User: Which surface of the target does this nanobody cover? The target is a HicA family toxin from a type II toxin-antitoxin system of Haloferacales.

Target sequence: MSGPPRDFSGREIVSVLSSFGYRKDRQRGSHAIMKYTNPDTNEVRTVTVPLHDRVKIGTLQSIAEQCGADDFDAWCRWIDEHR

Starting nanobody: QVQLVESGGGSVQAGGSLRLSCAASGNVDKIFLMGWFRQAPGKEREGVAALNTRDGSTYYADSVKGRFTVSLDNAKNTVYLQMNSLKPEDTALYYCAADNINFMRPTIAESDYEYWGQGTQVTVSA

Structure prediction before any mutation:
Amino acid sequence: MSGPPRDFSGREIVSVLSSFGYRKDRQRGSHAIMKYTNPDTNEVRTVTVPLHDRVKIGTLQSIAEQCGADDFDAWCRWIDEHR
Amino acid sequence: QVQLVESGGGSVQAGGSLRLSCAASGNVDKIFLMGWFRQAPGKEREGVAALNTRDGSTYYADSVKGRFTVSLDNAKNTVYLQMNSLKPEDTALYYCAADNINFMRPTIAESDYEYWGQGTQVTVSA
């Protein structure tokens, strides 16, 4: 009950990722492919986000893991703060 | 949360030029994509040109490539559409649109845009 909100839309997640250097691949459909290129190492991180109005919690956990988050609650707070 | 206001429309003879402006206001810090669309009488709205506000990359519909140029003045949060060598088939209501997703390549797909202006009329007479 005391945890961060978990009611995010796919577009909200993609918007936050955009603000933090991710770019959307030109693909169309039900999922956005978001890519971040580390400017120091040139390594590419890819995050796939379904564009639903409310993303299921299991999928949110998967998205957070793809983002490299070790703490799902912290990731959710981060999304909430920047949406 | 973002308002878009187009201006610069008008009437011109074929071969002429017009410059459209789209001033963005409100929560503009999150806008990564700006584009121009048009709707001629009896036709569906179509994408014309798009620009990424961060890296300046652009994309153009084949029908306008080489004649139209989209550009951005970041200090004024204003995107422009320079339309040269105008043809009667360019006659349409022109809309400015914007979105807060940072596409790798600017897109002219209507469904990719969340915010829309009310449009400015361009009429090109023979």
């Amino acid at each position: 009950m005391s945890g961060p909100p978990r009611d995010f839309s796919g577009r909200e997640i993609v918007s936050v990722l955009s603000s933090f250097g991710y770019r959307k691949d030109r693909q169309r459909g039900s999922h956005a492919i978001m890519k971040y290129t580390n400017p120091d190492t040139n390594e590419v991180r890819t995050v796939t986000v379904p564009l639903h109005d409310r993303v299921k919690i299991g999928t949110l956990q998967s998205i957070a893991e793809q983002c490299g988050a070790d703490d799902f609650d912290a990731w959710c707070r981060w999304i909430d703060e920047h949406r | 949360q973002v308002q878009l206001v187009e201006s610069g429309g008008g009437s011109v003879q074929a071969g002429g030029s017009l410059r459209l402006s789209c001033a963005a206001s409100g929560n503009v810090d999150k806008i990564f994509l700006m584009g121009w669309f048009r709707q001629a009488p009896g036709k569906e709205r179509e994408g014309v040109a798009a620009l990424n506000t961060r890296d300046g990359s652009t994309y153009y519909a084949d029908s306008v490539k080489g004649r139209f140029t989209v550009s951005l003045d970041n200090a004024k949060n204003t995107v422009y559409l320079q339309m040269n060598s105008l043809k009667p088939e360019d006659t349409a209501l022109y809309y400015c649109a914007a979105d807060n997703i940072n596409f790798m390549r600017p897109t002219i797909a209507e469904s990719d845009y969340e915010y829309w202006g009310q449009g400015t009329q361009v009429t090109v007479s023979a």

Expert: It covers a helix bearing R11, V14, S15, S18 and S19, the neighboring strand around R23, K24 and D25, and nearby K35 and H82, mostly using its CDR3 loop. Numbering is sequential along each chain, not an antibody scheme. All structures and binding changes here come from a model's assessment of each variant's interface, not from measurement.

User: Binder F103 lies against target K24 and hydrogen-bonds to R23 through its backbone, while binder A109 has no steady contact. Does F103L+A109L damage the interface?

Expert: Yes, predicted binding suffers, so the start remains the current lead. The model cannot place this variant reliably. Leucine may cover the long K24 side chain less well than a flat ring, though A109L could contribute.

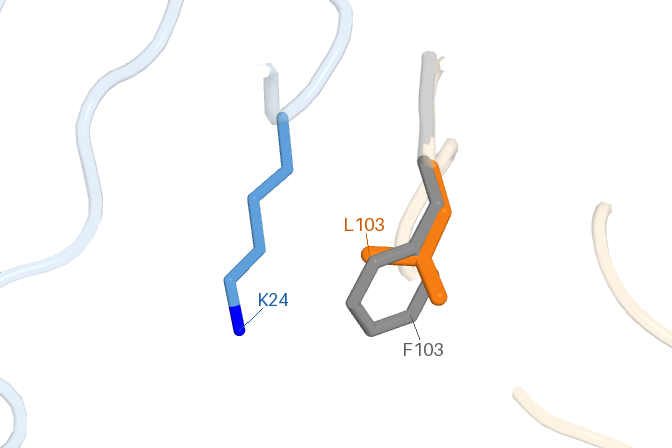
Binder F103L beside target K24, with the old side chain gray, the new one orange and target residues blue. Each close-up shows one of several predicted models, with close polar atoms joined by dashes; the text goes by what most predictions agree on, which may be fewer bonds.

User: Where does F32Y+N100E+F103I stand? Besides F103, it replaces binder F32, which rests on target S18 and S19, and N100, which hydrogen-bonds to target R11 and S15.

Expert: Behind the current lead in predicted binding, with no dependable placement. Position 103 again loses its ring, but any of these replacements could be responsible.

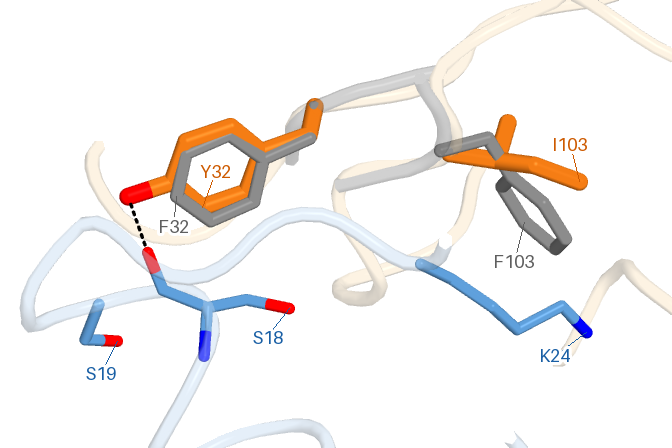
Binder F32Y and F103I with target S18, S19 and K24.

User: Binder D55 and D99 form salt bridges with target R23 and R11 respectively, and I101 touches target R11, V14 and K24. Would D55M+D99F+I101V make binding worse or better?

Expert: Far worse, the model predicts, and the docking becomes uncertain. Trading acids for hydrophobic side chains probably leaves those arginines short of charge partners.

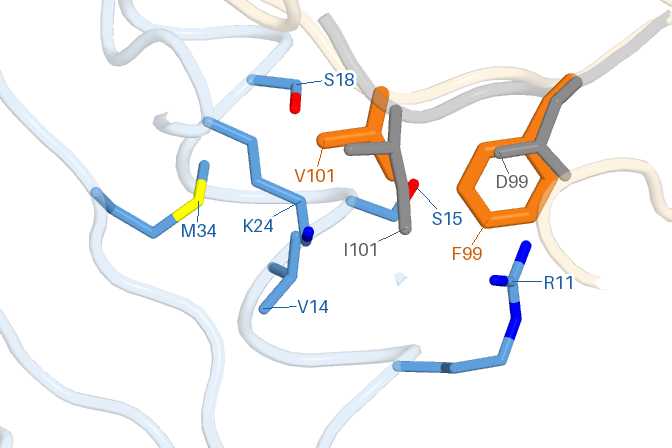
Binder I101V and D99F, overlaid on the earlier pose, near target R11, V14 and K24.

User: Is D55E+F103H+D112E worth synthesizing for tighter binding? Binder D55 pairs with target R23, F103 contacts target R23 and K24, and D112 has no steady partner.

Expert: Likely yes: predicted binding improves, and this becomes the current lead. E55 keeps the R23 salt bridge, H103 still lies against K24 but loses the backbone bond to R23, and E112 gains a salt bridge with K24. Binder R105 also no longer sits near the like-charged target R26. Glutamate's extra reach at 112 plausibly helps, though no replacement is tested alone.

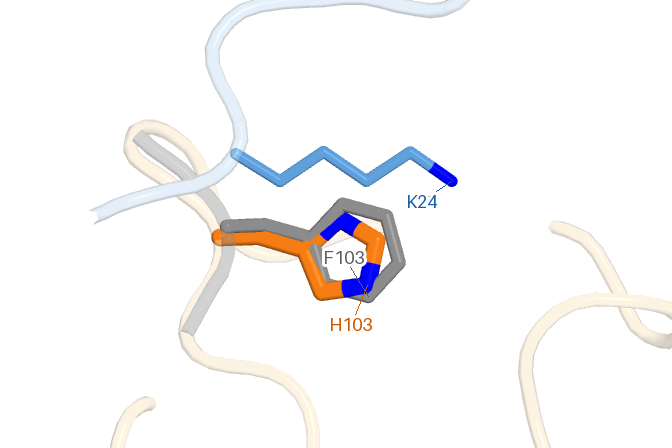
Binder F103H beside target K24.

User: In that lead, binder I101 touches target V14 and K24, and F32 covers target S18 and S19. Does F32I+I101F harm the interface?

Expert: Yes, binding likely suffers. I32 reaches only S18, while F101 meets target R11, V14 and L51 but leaves K24. Binder N102 gains a hydrogen bond to the target Y22 backbone, yet binder N100 loses its bond to S15 and H103 its contact with K24. The bulky ring at 101 may shift the loop.

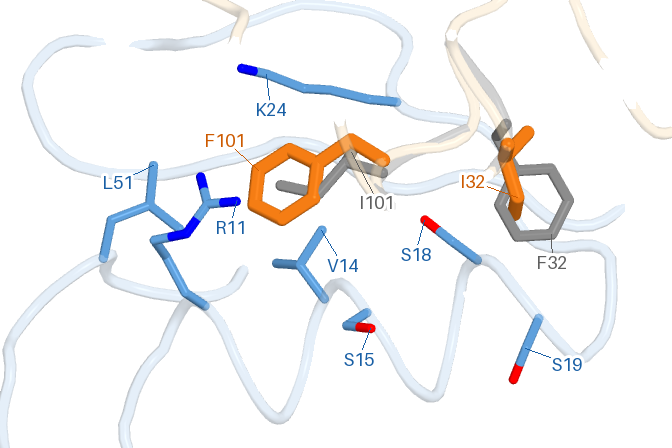
Binder I101F and F32I with target R11, V14, S18, S19, K24 and L51.

User: Where does K30L+I101Y+N102W stand? Binder K30 hydrogen-bonds to the target H82 backbone, and I101 meets V14 and K24. Binder N102 nestles against target S18 and uses its backbone to bond with S18 and the K24 backbone.

Expert: Far behind the current lead in the prediction, without a trustworthy pose. Large rings probably crowd a stretch that runs close to the target, and leucine cannot supply lysine's side-chain hydrogen bond.

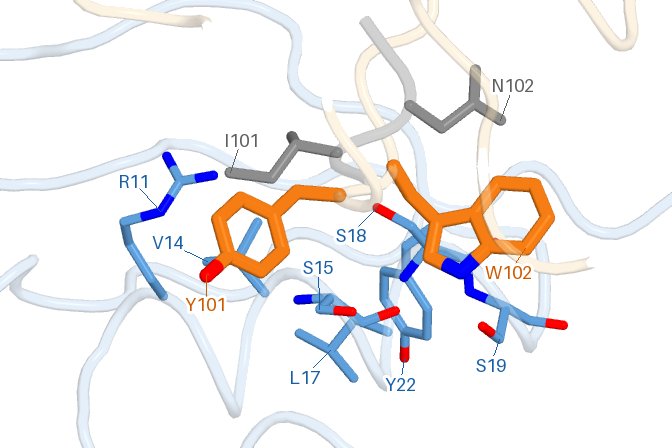
Binder N102W and I101Y, overlaid on the earlier pose, near target V14, S18 and Y22.

User: Binder R105 now has a salt bridge with target D25 and a hydrogen bond to its backbone, while E112 pairs with target K24. Would R105F+E112R be worse or better?

Expert: Much worse in modelled binding, with no settled arrangement. Both charge pairs are removed, and arginine at 112 would likely repel K24.

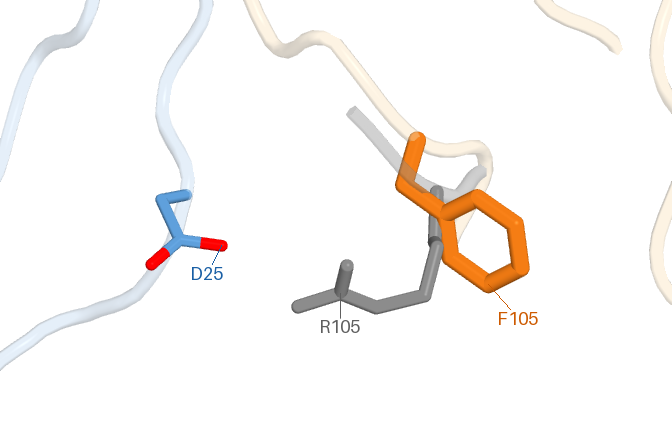
Binder R105F, overlaid on the earlier pose, beside target D25.

User: Is N100L+N102T worth making? Binder N100 hydrogen-bonds to target S15, and N102 holds target S18 and K24.

Expert: No, it probably binds far more weakly, and its position is unresolved. Threonine branches right beside the backbone and might disturb the main-chain bonds at 102, though leucine's share is unknown.

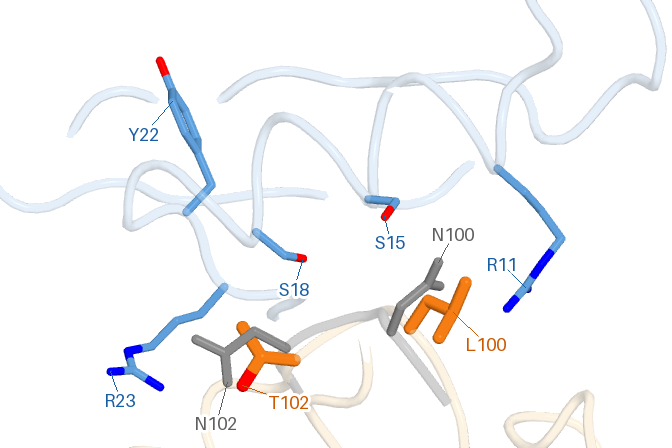
Binder N102T and N100L near target S15, S18 and Y22.

User: Does D99T+N102D damage the interface? Binder D99 pairs with target R11, and N102 sits against target S18 and K24.

Expert: Yes, severely, according to the model, which finds no convincing fit. Threonine gives up the salt bridge. Aspartate keeps asparagine's shape but may bring charge into a snug site that suits a neutral group.

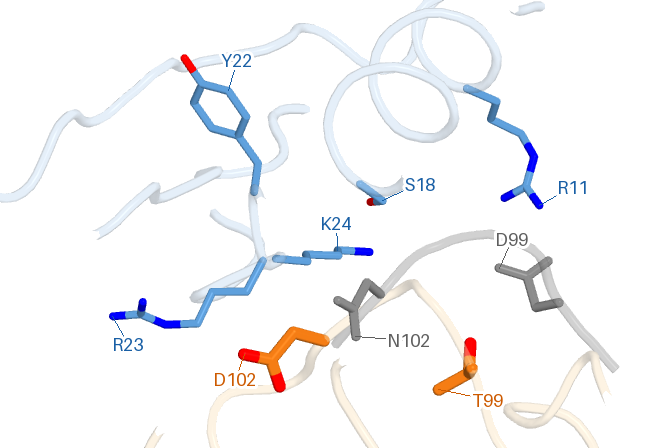
Binder N102D and D99T near target R11, S18 and K24.

User: How does K30Y+N102E+R105K compare? The original binder residues engage the target H82 backbone, S18 and K24, and D25, respectively.

Expert: It falls far behind the current lead in predicted binding and has no reliable placement. Lysine preserves the charge at 105, so suspicion leans toward the longer acid at 102 or the ring at 30, without proof.

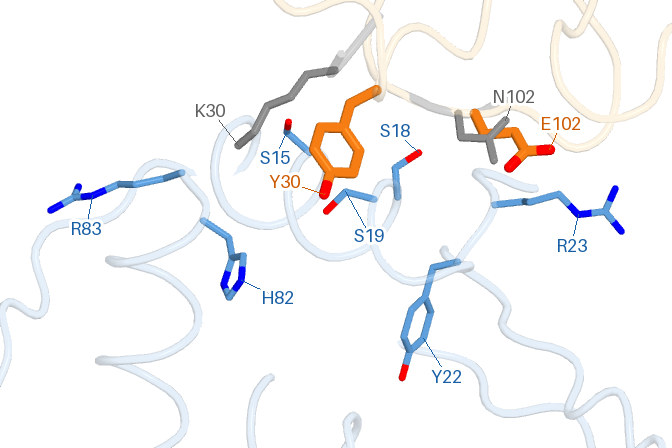
Binder N102E and K30Y near target S18, Y22, H82 and R83.

User: Would N100F+I101T make binding worse or better? Binder N100 bonds to target S15, and I101 touches target V14 and K24.

Expert: Better, the model predicts, making this the current lead. F100 lies over S15 in place of the hydrogen bond, and T101 keeps the V14 and K24 contacts. The ring may cover more helix surface while the smaller, polar threonine suits a spot beside lysine, but their contributions cannot be separated.

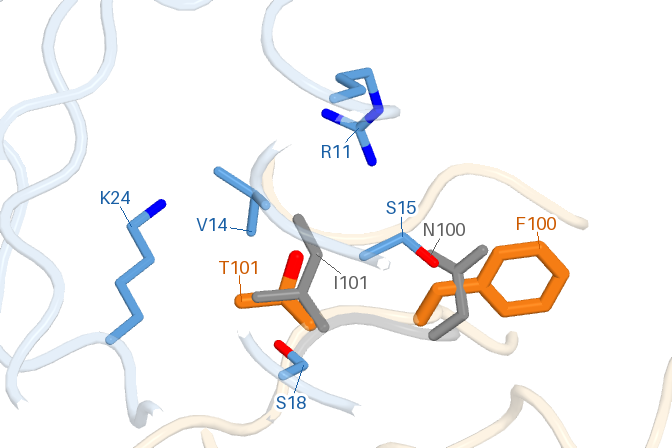
Binder I101T and N100F with target V14, S15 and K24.

User: Is F100L+T101V+E114P worth synthesizing? Binder F100 covers target S15, T101 meets target V14 and K24, and E114 has a salt bridge with target R11.

Expert: No, it is expected to bind far worse, and the model cannot dock it with confidence. Proline removes the salt bridge and constrains the backbone, which could matter as much as losing the ring and hydroxyl.

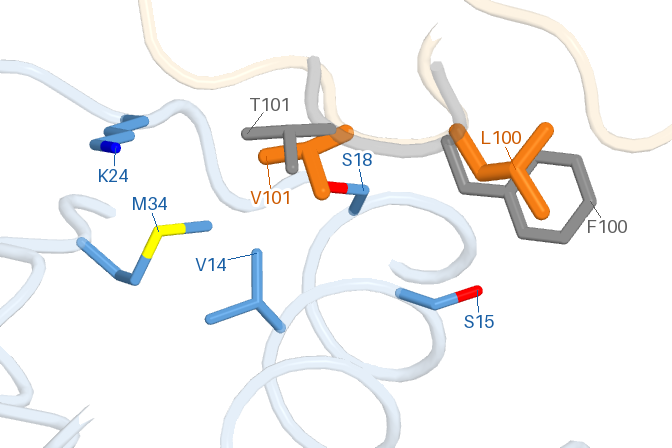
Binder T101V and F100L, overlaid on the earlier pose, near target V14, S15 and K24.

User: Does F32D+T101I+H103V hurt the interface? Binder F32 rests on target S18 and S19, T101 touches target V14 and K24, and H103 also touches K24.

Expert: Yes, predicted binding drops sharply and the pose is doubtful. Isoleucine at 101 is tolerated in earlier leads, so losing the rings at 32 and 103 seems the likelier cause.

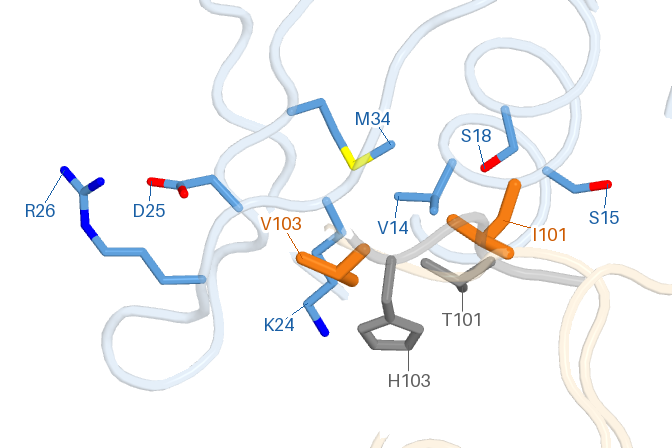
Binder T101I and H103V, overlaid on the earlier pose, near target V14, K24 and D25.

User: Where does E55N+E112R+Y113M land? Binder E55 and E112 pair with target R23 and K24 respectively, and Y113 only grazes target R11.

Expert: Far behind the current lead, by prediction, with no clear binding mode. Neutralizing one acid and reversing another probably spoils the match to this positively charged strand.

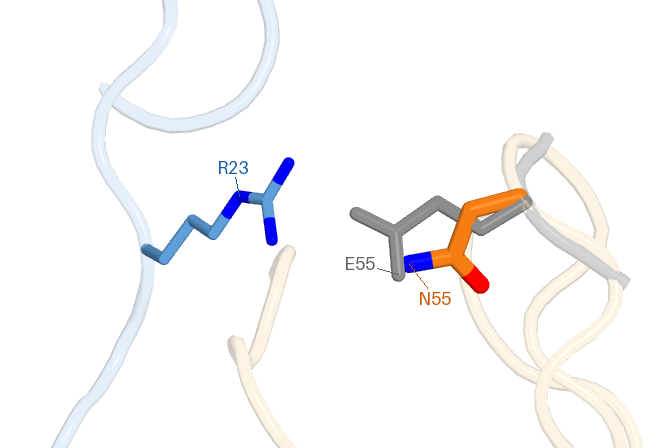
Binder E55N, overlaid on the earlier pose, beside target R23.

User: Would E55W+T101S+H103Y be worse or better? Binder E55 pairs with target R23, T101 meets target V14 and K24, and H103 lies along K24.

Expert: Far worse in computed binding, with an uncertain pose. Tyrosine keeps a ring at 103, but the R23 salt bridge is sacrificed, and serine lacks a methyl group that may help threonine fit.

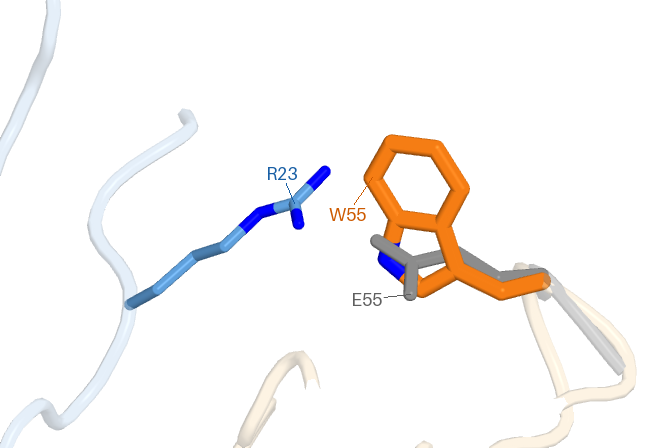
Binder E55W, overlaid on the earlier pose, beside target R23.

User: Is D99E+S111A worth making? Binder D99 pairs with target R11, and S111 has no steady target contact.

Expert: No, it probably binds far worse. E99 retains the salt bridge, A111 stays clear of the target, and binder M104 loses its contact with target K35. These small differences do not explain so large a drop.

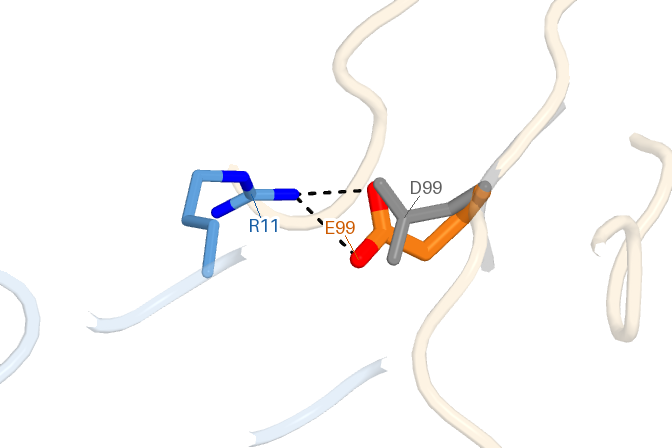
Binder D99E beside target R11.

User: Which design comes out best overall?

Expert: The one carrying D55E+N100F+I101T+F103H+D112E, from the fourth and eleventh steps. Its predicted binding is far better than the start's, and its interface is modelled with confidence.

Final nanobody: QVQLVESGGGSVQAGGSLRLSCAASGNVDKIFLMGWFRQAPGKEREGVAALNTREGSTYYADSVKGRFTVSLDNAKNTVYLQMNSLKPEDTALYYCAADFTNHMRPTIAESEYEYWGQGTQVTVSA

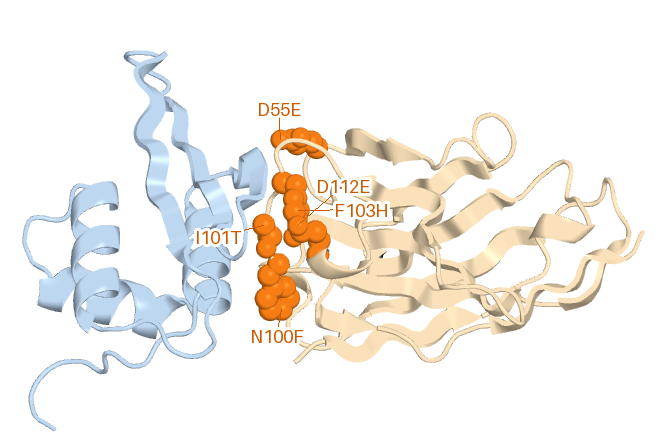
The final complex, with the target pale blue, the binder pale orange and side chains that differ from the start as orange spheres.

User: So what does this target want from a binder?

Expert: The predictions favor acids facing its basic residues: binder E55 for target R23, E112 for K24, and D99 and E114 for R11. They also favor rings over the helix serines, with binder F32 on S18 and S19 and F100 on S15.

In the middle of CDR3, they favor compact T101 against target V14 and K24, and H103 along K24. Binder N102 and M104 bond backbone to backbone with K24, and M104 also touches target D25 and K35. Binder K30 reaches the target H82 backbone.

They disfavor removing or reversing those acids, putting large rings at 101, replacing N102, or using aliphatic side chains at 103. Even keeping the charge at 99 is no guarantee. Because every step combines replacements, these preferences remain inferences about individual positions.